At the center of this site sat an arginine, near the end of a helix and just ahead of a loop rich in leucine and lysine. It belonged to the target, a DUF1772 domain-containing protein from Pleosporales, and the binder was an antibody Fv. Every complex here was modelled, so the structures and binding outcomes were predictions, not measurements.

Target sequence: MPPLTTHAPPKLLAKQWFQAYEFAPAYVGPMILLGASSNALLAYFTSSPSSVLARGLYVVAAGAMASVVPYTMLYMEPGVNGAGKCKVQGLLREDGFLLKVKGKGKVTEWDSASEEARRWAETVDMKVIVQTWARTNAWRYVISGVAMVVSAAATVLV

Starting design: VH: EVQLVESGPGLVKPSETLSLTCTVSRFSGSVKIVTWIRQPPGKGLEWIGGINREGDAQYSSWAKSRVTISVDTSKNQFSLKLSSVTAADTAVYYCARVRASKRSGRYLIDLWGQGTLVTVSS VL: DIQMTQSPSSLSASVGDRVTITCQSIKSIDPDGLGWYQQKPGKAPKLLIYEASTLYSGVPSRFSGSGSGTDFTLTISSLQPEDFATYYCAGEDAYYLPFTFGQGTKVEIK

A model of the two together, with the target as the first chain:
């Protein structure tokens, strides 16, 4: 998305980012669950003393996949995701934008921004927030790729 | 001029569902967010929830469990359904327009319907 | 939800009196999200003041609002016969729609 984010009008960019943000759980969640559980099961079934390294590598891969959850919830949500939601709200309020509420929760339960993230959102354009999001989001894929490589290495050693 | 008119049955039996419609007349495209507020007889105003034209709704803490707000843009109608009513739900129900201030972007309720009394009684 | 408490709950005043109504929230709120509404018996409320101090279109200049933090005030500088009504403050969250109304202040003829 870098070329599109470089040239899009701020309101259009805000709408596009928010759609991407809302859709992300539909693929990130299953990816984490599948990757972490598969490697944990492989570690469990790799119990031979001659396979200690392979078991260790499966445990590392499972842990790496699982670590995407705290990275998302503790780092991205109060930071760039919180800032993005604040900025989208500010840019689109005149157009009738309302932040969707998941399940039975209140609207305020989805306000994840730290005070620092709120101030940052007020001082920068939507473009900067989207670029920062793209970088921080890319780390989730880097972690997943490393886990895949580690898991493949473990499989070869078995 | 933009006008909001509430309509629906004035009497609802306990445990049934209260159903109201807010119809937006003239220049209805300029109404982007509608909110529902109620006022029990002799009491103050109580915010229920609001909805935009895309169907994204927000509710007060008590309303989420029993209230559904919806929109039909083809008919310029906003609807409120309140399930499992009791006598405590007897009130005048208002629909109103929410607008964002140009200066601050903060919400204000600048246009109210006349209100409709709904009584919950056997 | 924001919690708002108005005082007094009711007051009696004569035409020409200066009337002050207060609205207090438990936590600090942005004045830009604070409004005042007037309701006469049998009628829908009307917006008087938004952003704590800005008069809505068509509202007489005898109405004024002020305040910040947790304390907000509506003042009627010289009460007129048409000002006998119930007044509500309402707060909203900066990023979300929810409104919380105060319990109301009834202004009656002395």
């Amino acid at each position: 998305m870098p070329p599109l984010t470089t040239h899009a009008p701020p309101k259009l960019l805000a709408k596009q980012w928010f759609q991407a943000y809302e859709f992300a759980p539909a693929y990130v969640g299953p990816m984490i669950l599948l990757g972490a559980s598969s490697n944990a099961l492989l570690a469990y079934f790799t119990s031979s003393p001659s396979s200690v390294l392979a078991r260790g590598l499966y445990v590392v891969a499972a842990g790496a996949m699982a670590s995407v959850v705290p990275y998302t919830m503790l780092y991205m949500e109060p930071g760039v995701n919180g800032a993005g939601k604040c900025k989208v709200q500010g840019l689109l309020r005149e157009d009738g934008f309302l932040l969707k509420v998941k399940g039975k929760g209140k609207v305020t339960e989805w306000d994840s921004a730290s005070e620092e993230a709120r101030r940052w959102a007020e001082t920068v354009d939507m473009k900067v927030i989207v670029q920062t999001w793209a970088r921080t989001n890319a780390w989730r894929y880097v972690i997943s790729g490393v886990a895949m490589v580690v898991s493949a290495a473990a499989t070869v050693l078995v | 001029e933009v006008q909001l008119v509430e309509s629906g049955p004035g009497l609802v039996k306990p445990s049934e569902t209260l159903s109201l419609t807010c119809t937006v007349s003239r220049f209805s495209g300029s109404v982007k967010i509608v909110t529902w507020i109620r006022q029990p007889p002799g009491k103050g105003l109580e915010w229920i929830g609001g909805i935009n034209r895309e169907g994204d709704a927000q509710y007060s803490s008590w309303a989420k469990s029993r209230v559904t707000i919806s929109v039909d843009t083809s008919k310029n109608q906003f609807s409120l359904k309140l399930s499992s009513v009791t006598a405590a739900d007897t009130a005048v129900y208002y629909c109103a327009r929410v607008r964002a201030s140009k200066r601050s972007g903060r919400y204000l309720i600048d246009l109210w319907g006349q209100g409709t009394l709904v009584t919950v009684s056997s | 939800d924001i919690q708002m408490t108005q005082s007094p709950s009711s007051l009696s005043a004569s035409v020409g009196d200066r009337v002050t109504i207060t609205c207090q929230s438990i936590k600090s709120i942005d004045p830009d999200g604070l409004g005042w509404y007037q309701q006469k018996p049998g009628k829908a409320p009307k917006l008087l003041i938004y952003e704590a101090s800005t008069l809505y279109s068509g509202v007489p200049s005898r109405f004024s609002g002020s305040g910040s933090g947790t304390d907000f005030t509506l003042t009627i500088s010289s009460l007129q016969p048409e000002d006998f009504a119930t007044y509500y403050c309402a707060g909203e969250d900066a990023y979300y729609l929810p409104f919380t109304f105060g319990q109301g202040t009834k202004v009656e003829i002395k």

Binder residues are marked HC or LC for heavy or light chain, and unmarked residues are the target's. Numbering is sequential along each chain. Each candidate was built from the incumbent, the best design so far, and compared with it.

## Candidate 1

We began with HC K32L, N52S and K102H. HC Lys32 in CDR-H1 hydrogen-bonded to the Glu94 backbone and touched Asp95, HC Asn52 in CDR-H2 bonded to the Gly96 backbone and touched Leu98, and HC Lys102 in CDR-H3 grazed Glu94.

The modelled interaction got weaker, and the starting design stayed. No reliable pose emerged, so new contacts were unknown. Removing two lysines beside acidic residues may have cost some attraction.

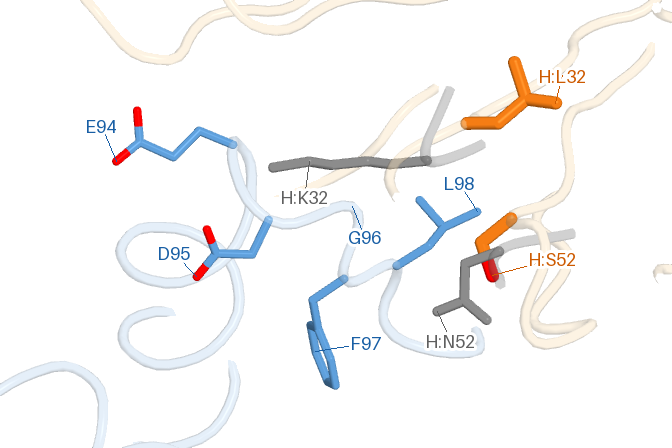
HC K32L and N52S near Glu94, Asp95, Gly96 and Leu98, with old side chains gray, new ones orange and target residues blue. Only one of the repeated predictions is pictured each time, with dashes for its possible hydrogen bonds; the text follows the consensus of the predictions, so the two can differ.

## Candidate 2

Next came HC N52F and D56Q with LC L97F. HC Asp56 lay against Lys100, while HC Asn52 and LC Leu97, in CDR-L3, both touched Leu98.

This was a poorer predicted binder, again without a dependable pose. Two new rings may have crowded Leu98.

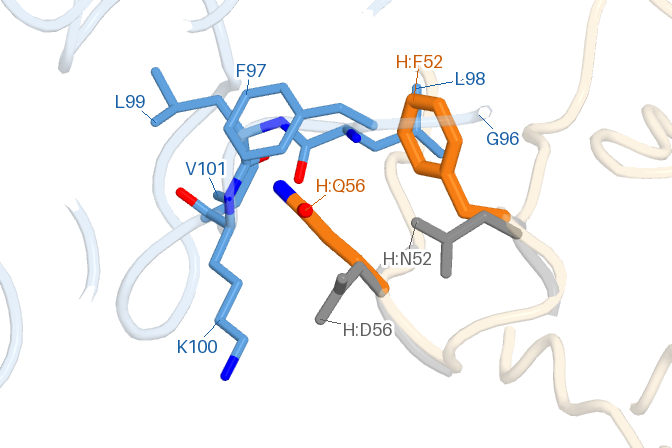
HC N52F and D56Q overlaid on the incumbent's pose, near Gly96, Leu98 and Lys100.

## Candidate 3

HC Q58T and R106S joined LC Y95S and L97F. HC Gln58 touched Leu98 and Val107, and HC Arg106 sat near the like-charged Arg93. LC Tyr95 rested on Cys86, Gln89 and Arg118, and LC Leu97 on Leu98.

The set was expected to hurt, and its placement was uncertain. Losing the ring at LC 95 perhaps outweighed any relief of charge repulsion.

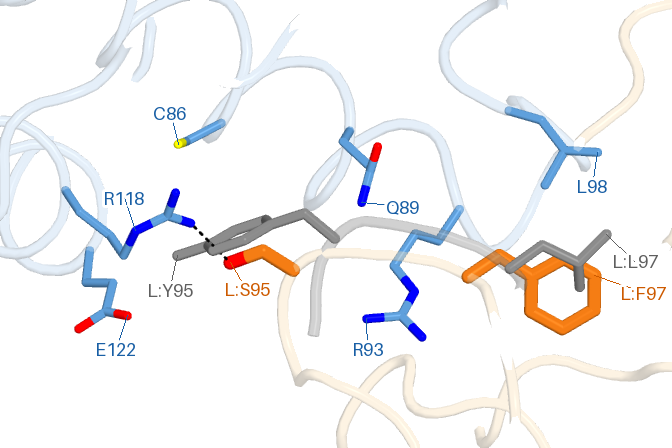
LC Y95S and L97F near Cys86, Gln89, Leu98 and Arg118.

## Candidate 4

Here the substitutions were HC A57L, HC R106K and LC Y96I. HC Ala57 brushed Val101, and HC Arg106 neighbored Arg93. LC Tyr96 touched Leu99, Val107, Thr108 and Asp111, bonding to the last one's backbone.

Predicted binding weakened, with no trustworthy pose. Isoleucine probably could not replace tyrosine's broad ring and hydroxyl.

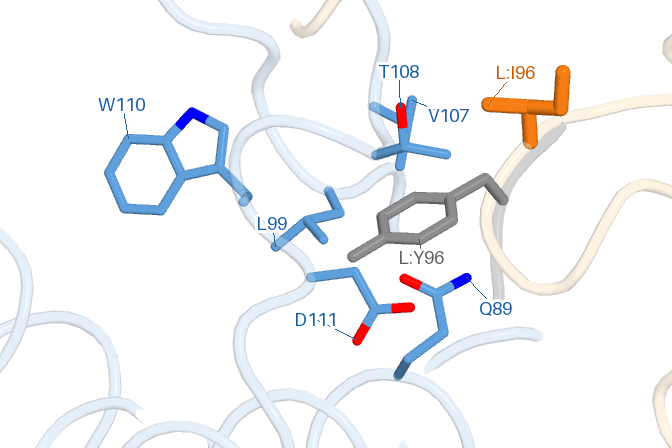
LC Y96I near Leu99, Val107, Thr108 and Asp111.

## Candidate 5

This one combined HC E54K and Q58Y with LC A94D and P98L. HC Gln58 met Leu98 and Val107, and the LC Ala94 backbone bonded to Arg93. HC Glu54 and LC Pro98 had no steady contacts.

A poorer predicted binder resulted. It could not be placed with confidence, which left the cause open.

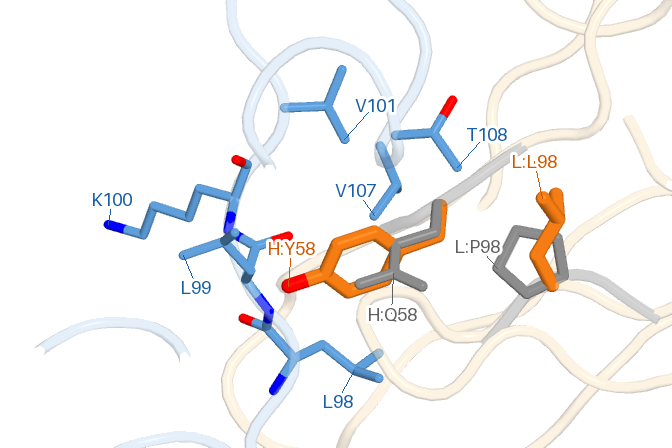
HC Q58Y and LC P98L overlaid on the incumbent's pose, near Leu98, Leu99 and Val107.

## Candidate 6

HC I33L, N52P and Y107S all faced the target's loop. HC Ile33 and HC Asn52 contacted Gly96 and Leu98, while HC Tyr107 lay along Arg93 and bonded to the Phe97 backbone.

The modelled interaction got much weaker, and the pose was unresolved. Serine lacks tyrosine's reach, and proline may have distorted CDR-H2.

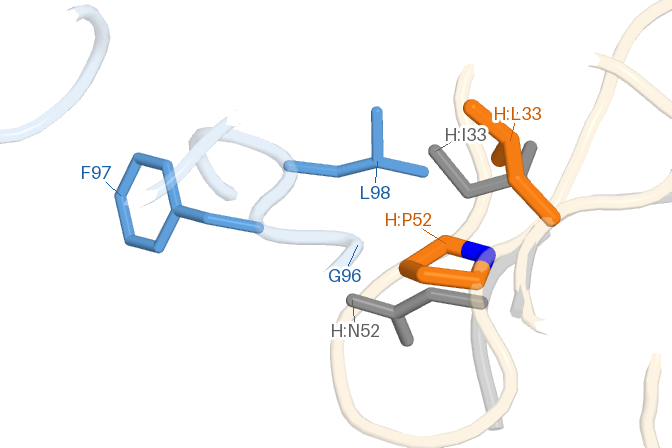
HC N52P and I33L overlaid on the incumbent's pose, beside Gly96, Phe97 and Leu98.

## Candidate 7

We then had HC D56S, Q58L and R103K with LC L97D. HC Asp56 touched Lys100, HC Gln58 and LC Leu97 shared Leu98, and HC Arg103 had no lasting partner.

These were expected to hurt. Without a firm pose, one guess was that aspartate suited the hydrophobic Leu98 badly.

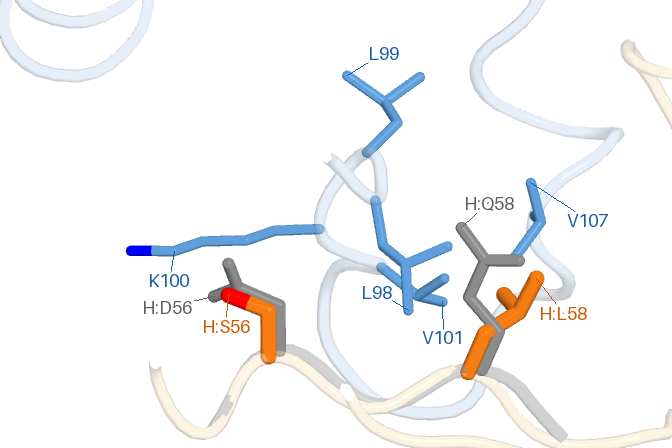
HC Q58L and D56S overlaid on the incumbent's pose, near Leu98, Lys100 and Val107.

## Candidate 8

HC Q58V and Y107E came with LC Y95W. HC Gln58 touched Leu98 and Val107, HC Tyr107 met Arg93 and Phe97, and LC Tyr95 contacted Cys86, Gln89 and Arg118.

It was a far poorer predicted binder, with no settled pose. Both large predicted losses so far had removed HC Tyr107, hinting that its ring mattered more than an opposite charge near Arg93.

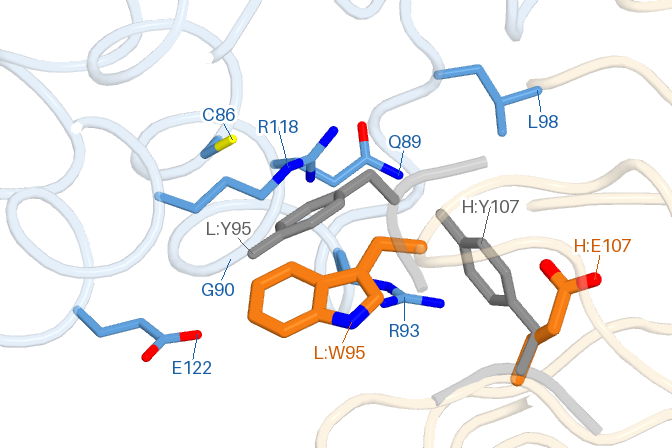
LC Y95W and HC Y107E overlaid on the incumbent's pose, near Cys86, Arg93 and Arg118.

## Candidate 9

This candidate carried HC A100I and G105L with LC Y95V and Y96D. HC Ala100 touched Arg93 and Glu94, and the HC Gly105 backbone bonded to Arg93. The two LC tyrosines covered a patch including Cys86, Val107 and Asp111.

The modelled interaction weakened, and no clear pose appeared. Losing both rings, while putting an acid near Asp111, was a plausible cause.

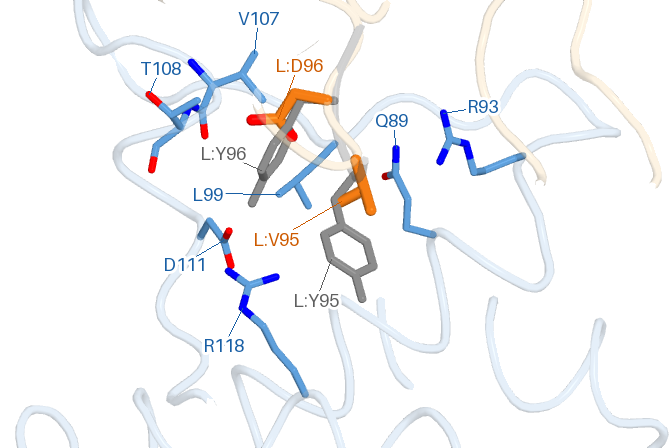
LC Y95V and Y96D overlaid on the incumbent's pose, near Gln89, Asp111 and Arg118.

## Candidate 10

HC A57N and G105W accompanied LC Y96F. HC Ala57 skimmed Val101, while HC Gly105 bonded to Arg93 and LC Tyr96 to the Asp111 backbone.

Together they were expected to hurt, with placement again in doubt. Phenylalanine lacks the hydroxyl, and tryptophan may not have fitted where glycine had been.

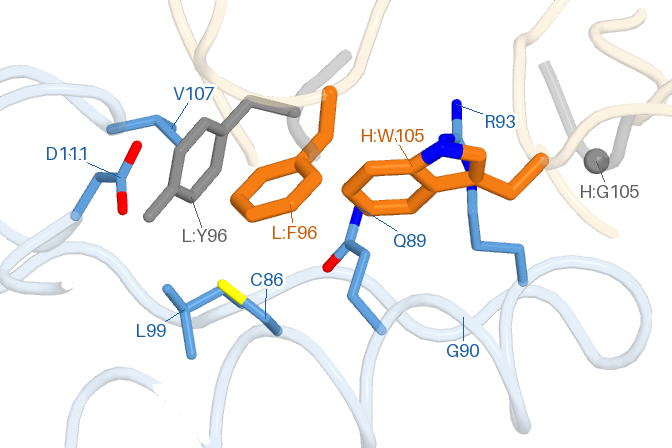
LC Y96F and HC G105W overlaid on the incumbent's pose, near Arg93, Val107 and Asp111.

## Candidate 11

Next were HC K32S, A57S and Q58I. The old residues touched, respectively, Glu94 and Asp95, the edge of Val101, and Leu98 and Val107.

Predicted binding fell sharply, leaving no credible pose. The lost lysine and glutamine were both suspects, but neither was tested alone.

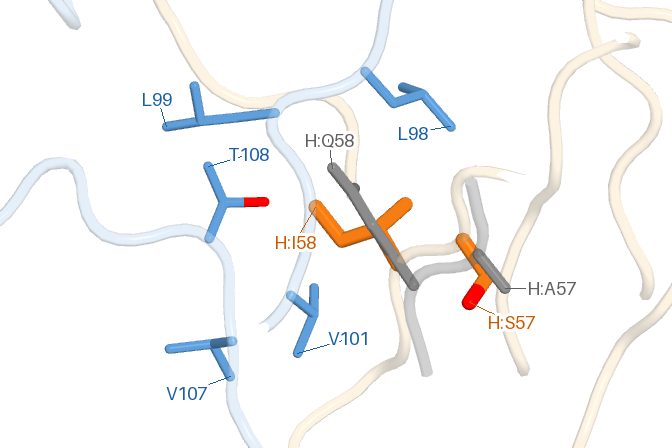
HC Q58I and A57S near Leu98, Val101 and Val107.

## Candidate 12

HC K32P and Q58E were paired with LC Y56Q and A94D. HC Lys32 bonded to Glu94, HC Gln58 touched Leu98, and LC Ala94 bonded to Arg93. LC Tyr56, in CDR-L2, made no stable contact.

The modelled interaction got much weaker, and the starting design remained the incumbent. The pose was indeterminate, though proline could have strained CDR-H1.

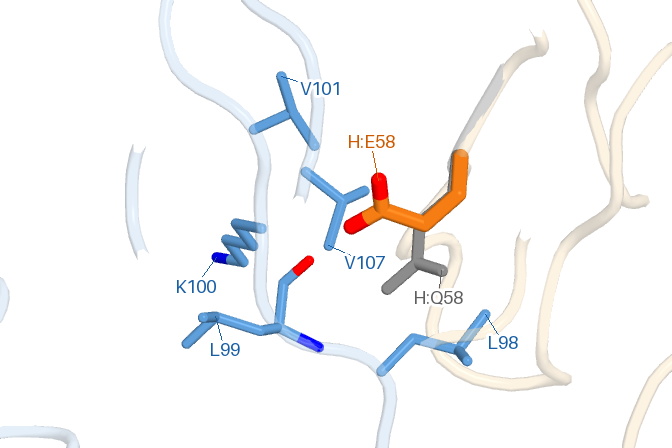
HC Q58E overlaid on the incumbent's pose, near Leu98, Lys100 and Val107.

## Candidate 13

Then came HC Y59E with LC Y95W and P98Y. Only LC Tyr95 had steady contacts, with Cys86, Gln89 and Arg118.

This was a far better predicted binder, and all three substitutions were carried forward. LC Trp95 spread across Cys86, Lys87, Gly90, Ala121 and Glu122, and its backbone bonded to Arg93. HC Glu59 only grazed Val107, LC Tyr98 found no steady partner, and HC Gln58 gained a hydrogen bond to Gln89.

The larger ring, spanning two helical stretches, probably helped, though it was never isolated. In candidate 8, its companion substitutions may have masked any benefit.

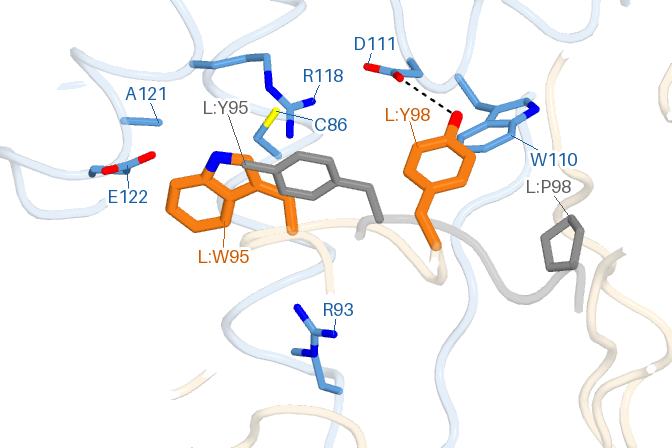
LC Y95W and P98Y near Cys86, Arg93, Trp110, Ala121 and Glu122.

## Candidate 14

The new incumbent received HC D56E, HC A100F and LC D93E. HC Asp56 touched Leu98 and Lys100, and HC Ala100 touched Glu94. LC Asp93 formed a salt bridge with Arg118 and a backbone hydrogen bond to Arg93.

The trio was expected to hurt badly and was dropped. LC Glu93 lost both interactions, HC Glu56 traded Lys100 for Phe97, and HC Tyr107 lost a bond to Gln89. HC Phe100 reached Arg93 and HC Lys102 paired with Glu94, apparently without compensating. The longer acids kept their charge but may have put it in the wrong place.

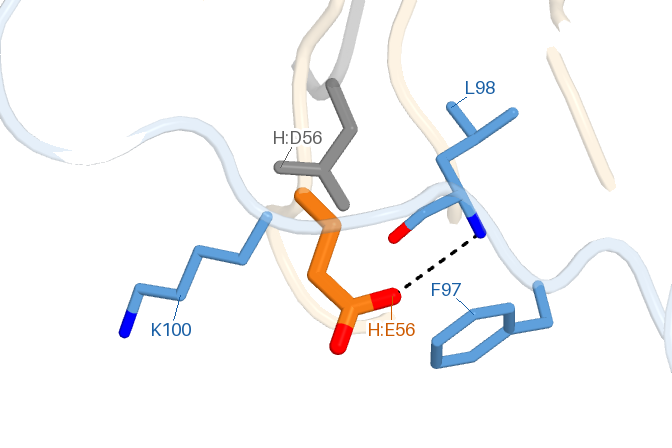
HC D56E beside Phe97, Leu98 and Lys100.

## Candidate 15

HC R106I went in with LC L97D and Y98W. HC Arg106 was still close to Arg93, LC Leu97 touched Leu98, and LC Tyr98 had no regular contact.

A much poorer predicted binder came out, with no usable pose. As in candidate 7, a charge beside Leu98 may have been costly.

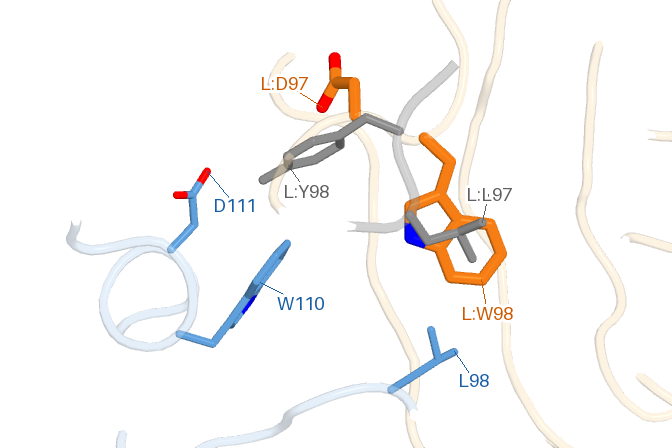
LC Y98W and L97D overlaid on the incumbent's pose, near Leu98, Trp110 and Asp111.

## Candidate 16

Here HC G29P and N52S joined LC E92M and A94Q. HC Gly29 had no steady contact, and HC Asn52 bonded to Gly96 and touched Leu98. LC Glu92 held Arg93 by a salt bridge, and LC Ala94 held it through its backbone.

The modelled interaction got stronger, and this became the incumbent. LC Gln94 kept the backbone bond and added a hydrogen bond to Glu122. HC Asp56 gained a salt bridge with Lys102, and HC Tyr107 engaged Phe97 and Leu98. HC Pro29 stayed clear, HC Ser52 kept only Leu98, and LC Met92 merely brushed Arg93. HC Lys32 lost its bond to Glu94, and LC Asp93 its bond to Arg93.

The gains seemingly outweighed these losses. Glutamine can donate a hydrogen bond to Glu122, whereas the aspartate tried earlier at LC 94 might have been repelled.

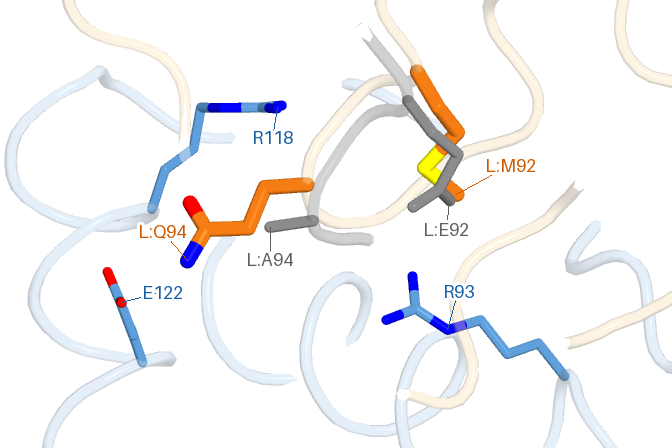
LC A94Q and E92M near Arg93, Arg118 and Glu122.

## Candidate 17

HC I33Y was combined with LC Y96W and L97I. HC Ile33 touched Gly96 and Leu98, and LC Leu97 touched Leu98. LC Tyr96 now bonded to the Cys86 and Trp110 backbones and contacted Gln89 and Asp111.

The modelled interaction got far weaker, so the incumbent stood. LC Trp96 reached Lys85 and Leu99 and bonded to Asp111, but lost both backbone bonds. HC Tyr33 bonded to the Arg93 and Phe97 backbones yet left Leu98, as did HC Ser52, while LC Ile97 stayed on it. The HC Asp56 salt bridge and the HC Gln58 bond to Gln89 vanished. Bulkier rings probably displaced their neighbors.

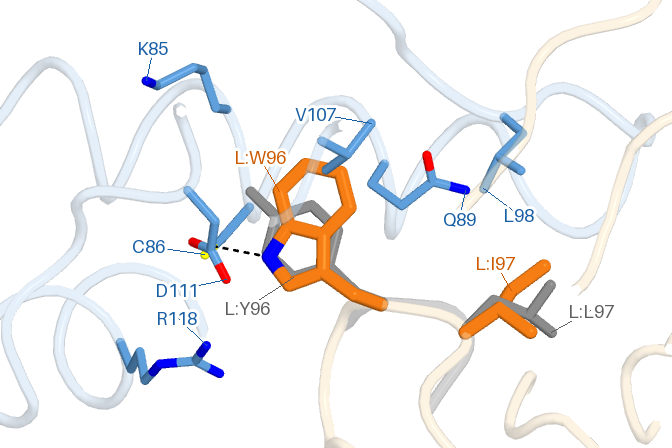
LC Y96W and L97I near Lys85, Cys86, Leu98 and Asp111.

## What the target wanted

The best design was candidate 16, carrying HC G29P, N52S and Y59E and LC E92M, A94Q, Y95W and P98Y. It was a far better predicted binder than the start, with a moderately confident interface.

Final design: VH: EVQLVESGPGLVKPSETLSLTCTVSRFSPSVKIVTWIRQPPGKGLEWIGGISREGDAQESSWAKSRVTISVDTSKNQFSLKLSSVTAADTAVYYCARVRASKRSGRYLIDLWGQGTLVTVSS VL: DIQMTQSPSSLSASVGDRVTITCQSIKSIDPDGLGWYQQKPGKAPKLLIYEASTLYSGVPSRFSGSGSGTDFTLTISSLQPEDFATYYCAGMDQWYLYFTFGQGTKVEIK

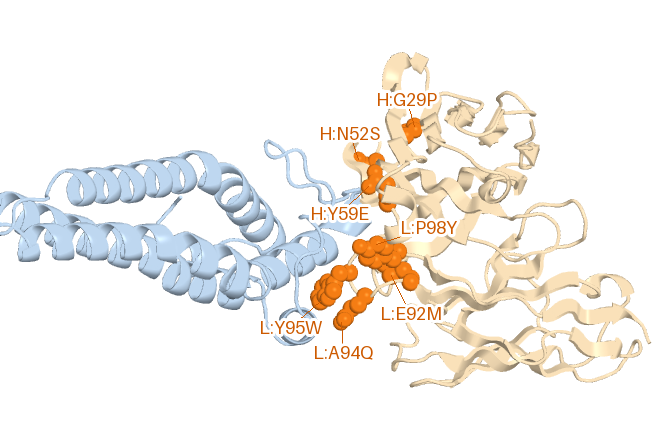
The final complex, with the target pale blue, the binder pale orange and side chains changed from the start as orange spheres.

Since substitutions always came in groups, lessons about single positions remained inferences. The predictions favored holding Arg93 with HC Tyr107 and the backbones of HC Gly105, LC Gln94 and LC Trp95, while its salt bridge to LC Glu92 appeared dispensable. They favored tryptophan at LC 95 across the helices, tyrosine at LC 96 against Cys86 and Trp110, and glutamine at LC 94 for Glu122 and at HC 58 for Gln89.

Leu98 was best surrounded by HC Ile33 and LC Leu97, with a small residue at HC 52. Short acids at HC 56 and LC 93 suited Lys102 and Arg118, and every candidate replacing HC Lys32 or HC Arg106 fared worse in the models. The predictions argued against lengthening those acids, shrinking the interface rings, enlarging HC Gly105, or putting a charge or extra bulk beside Leu98.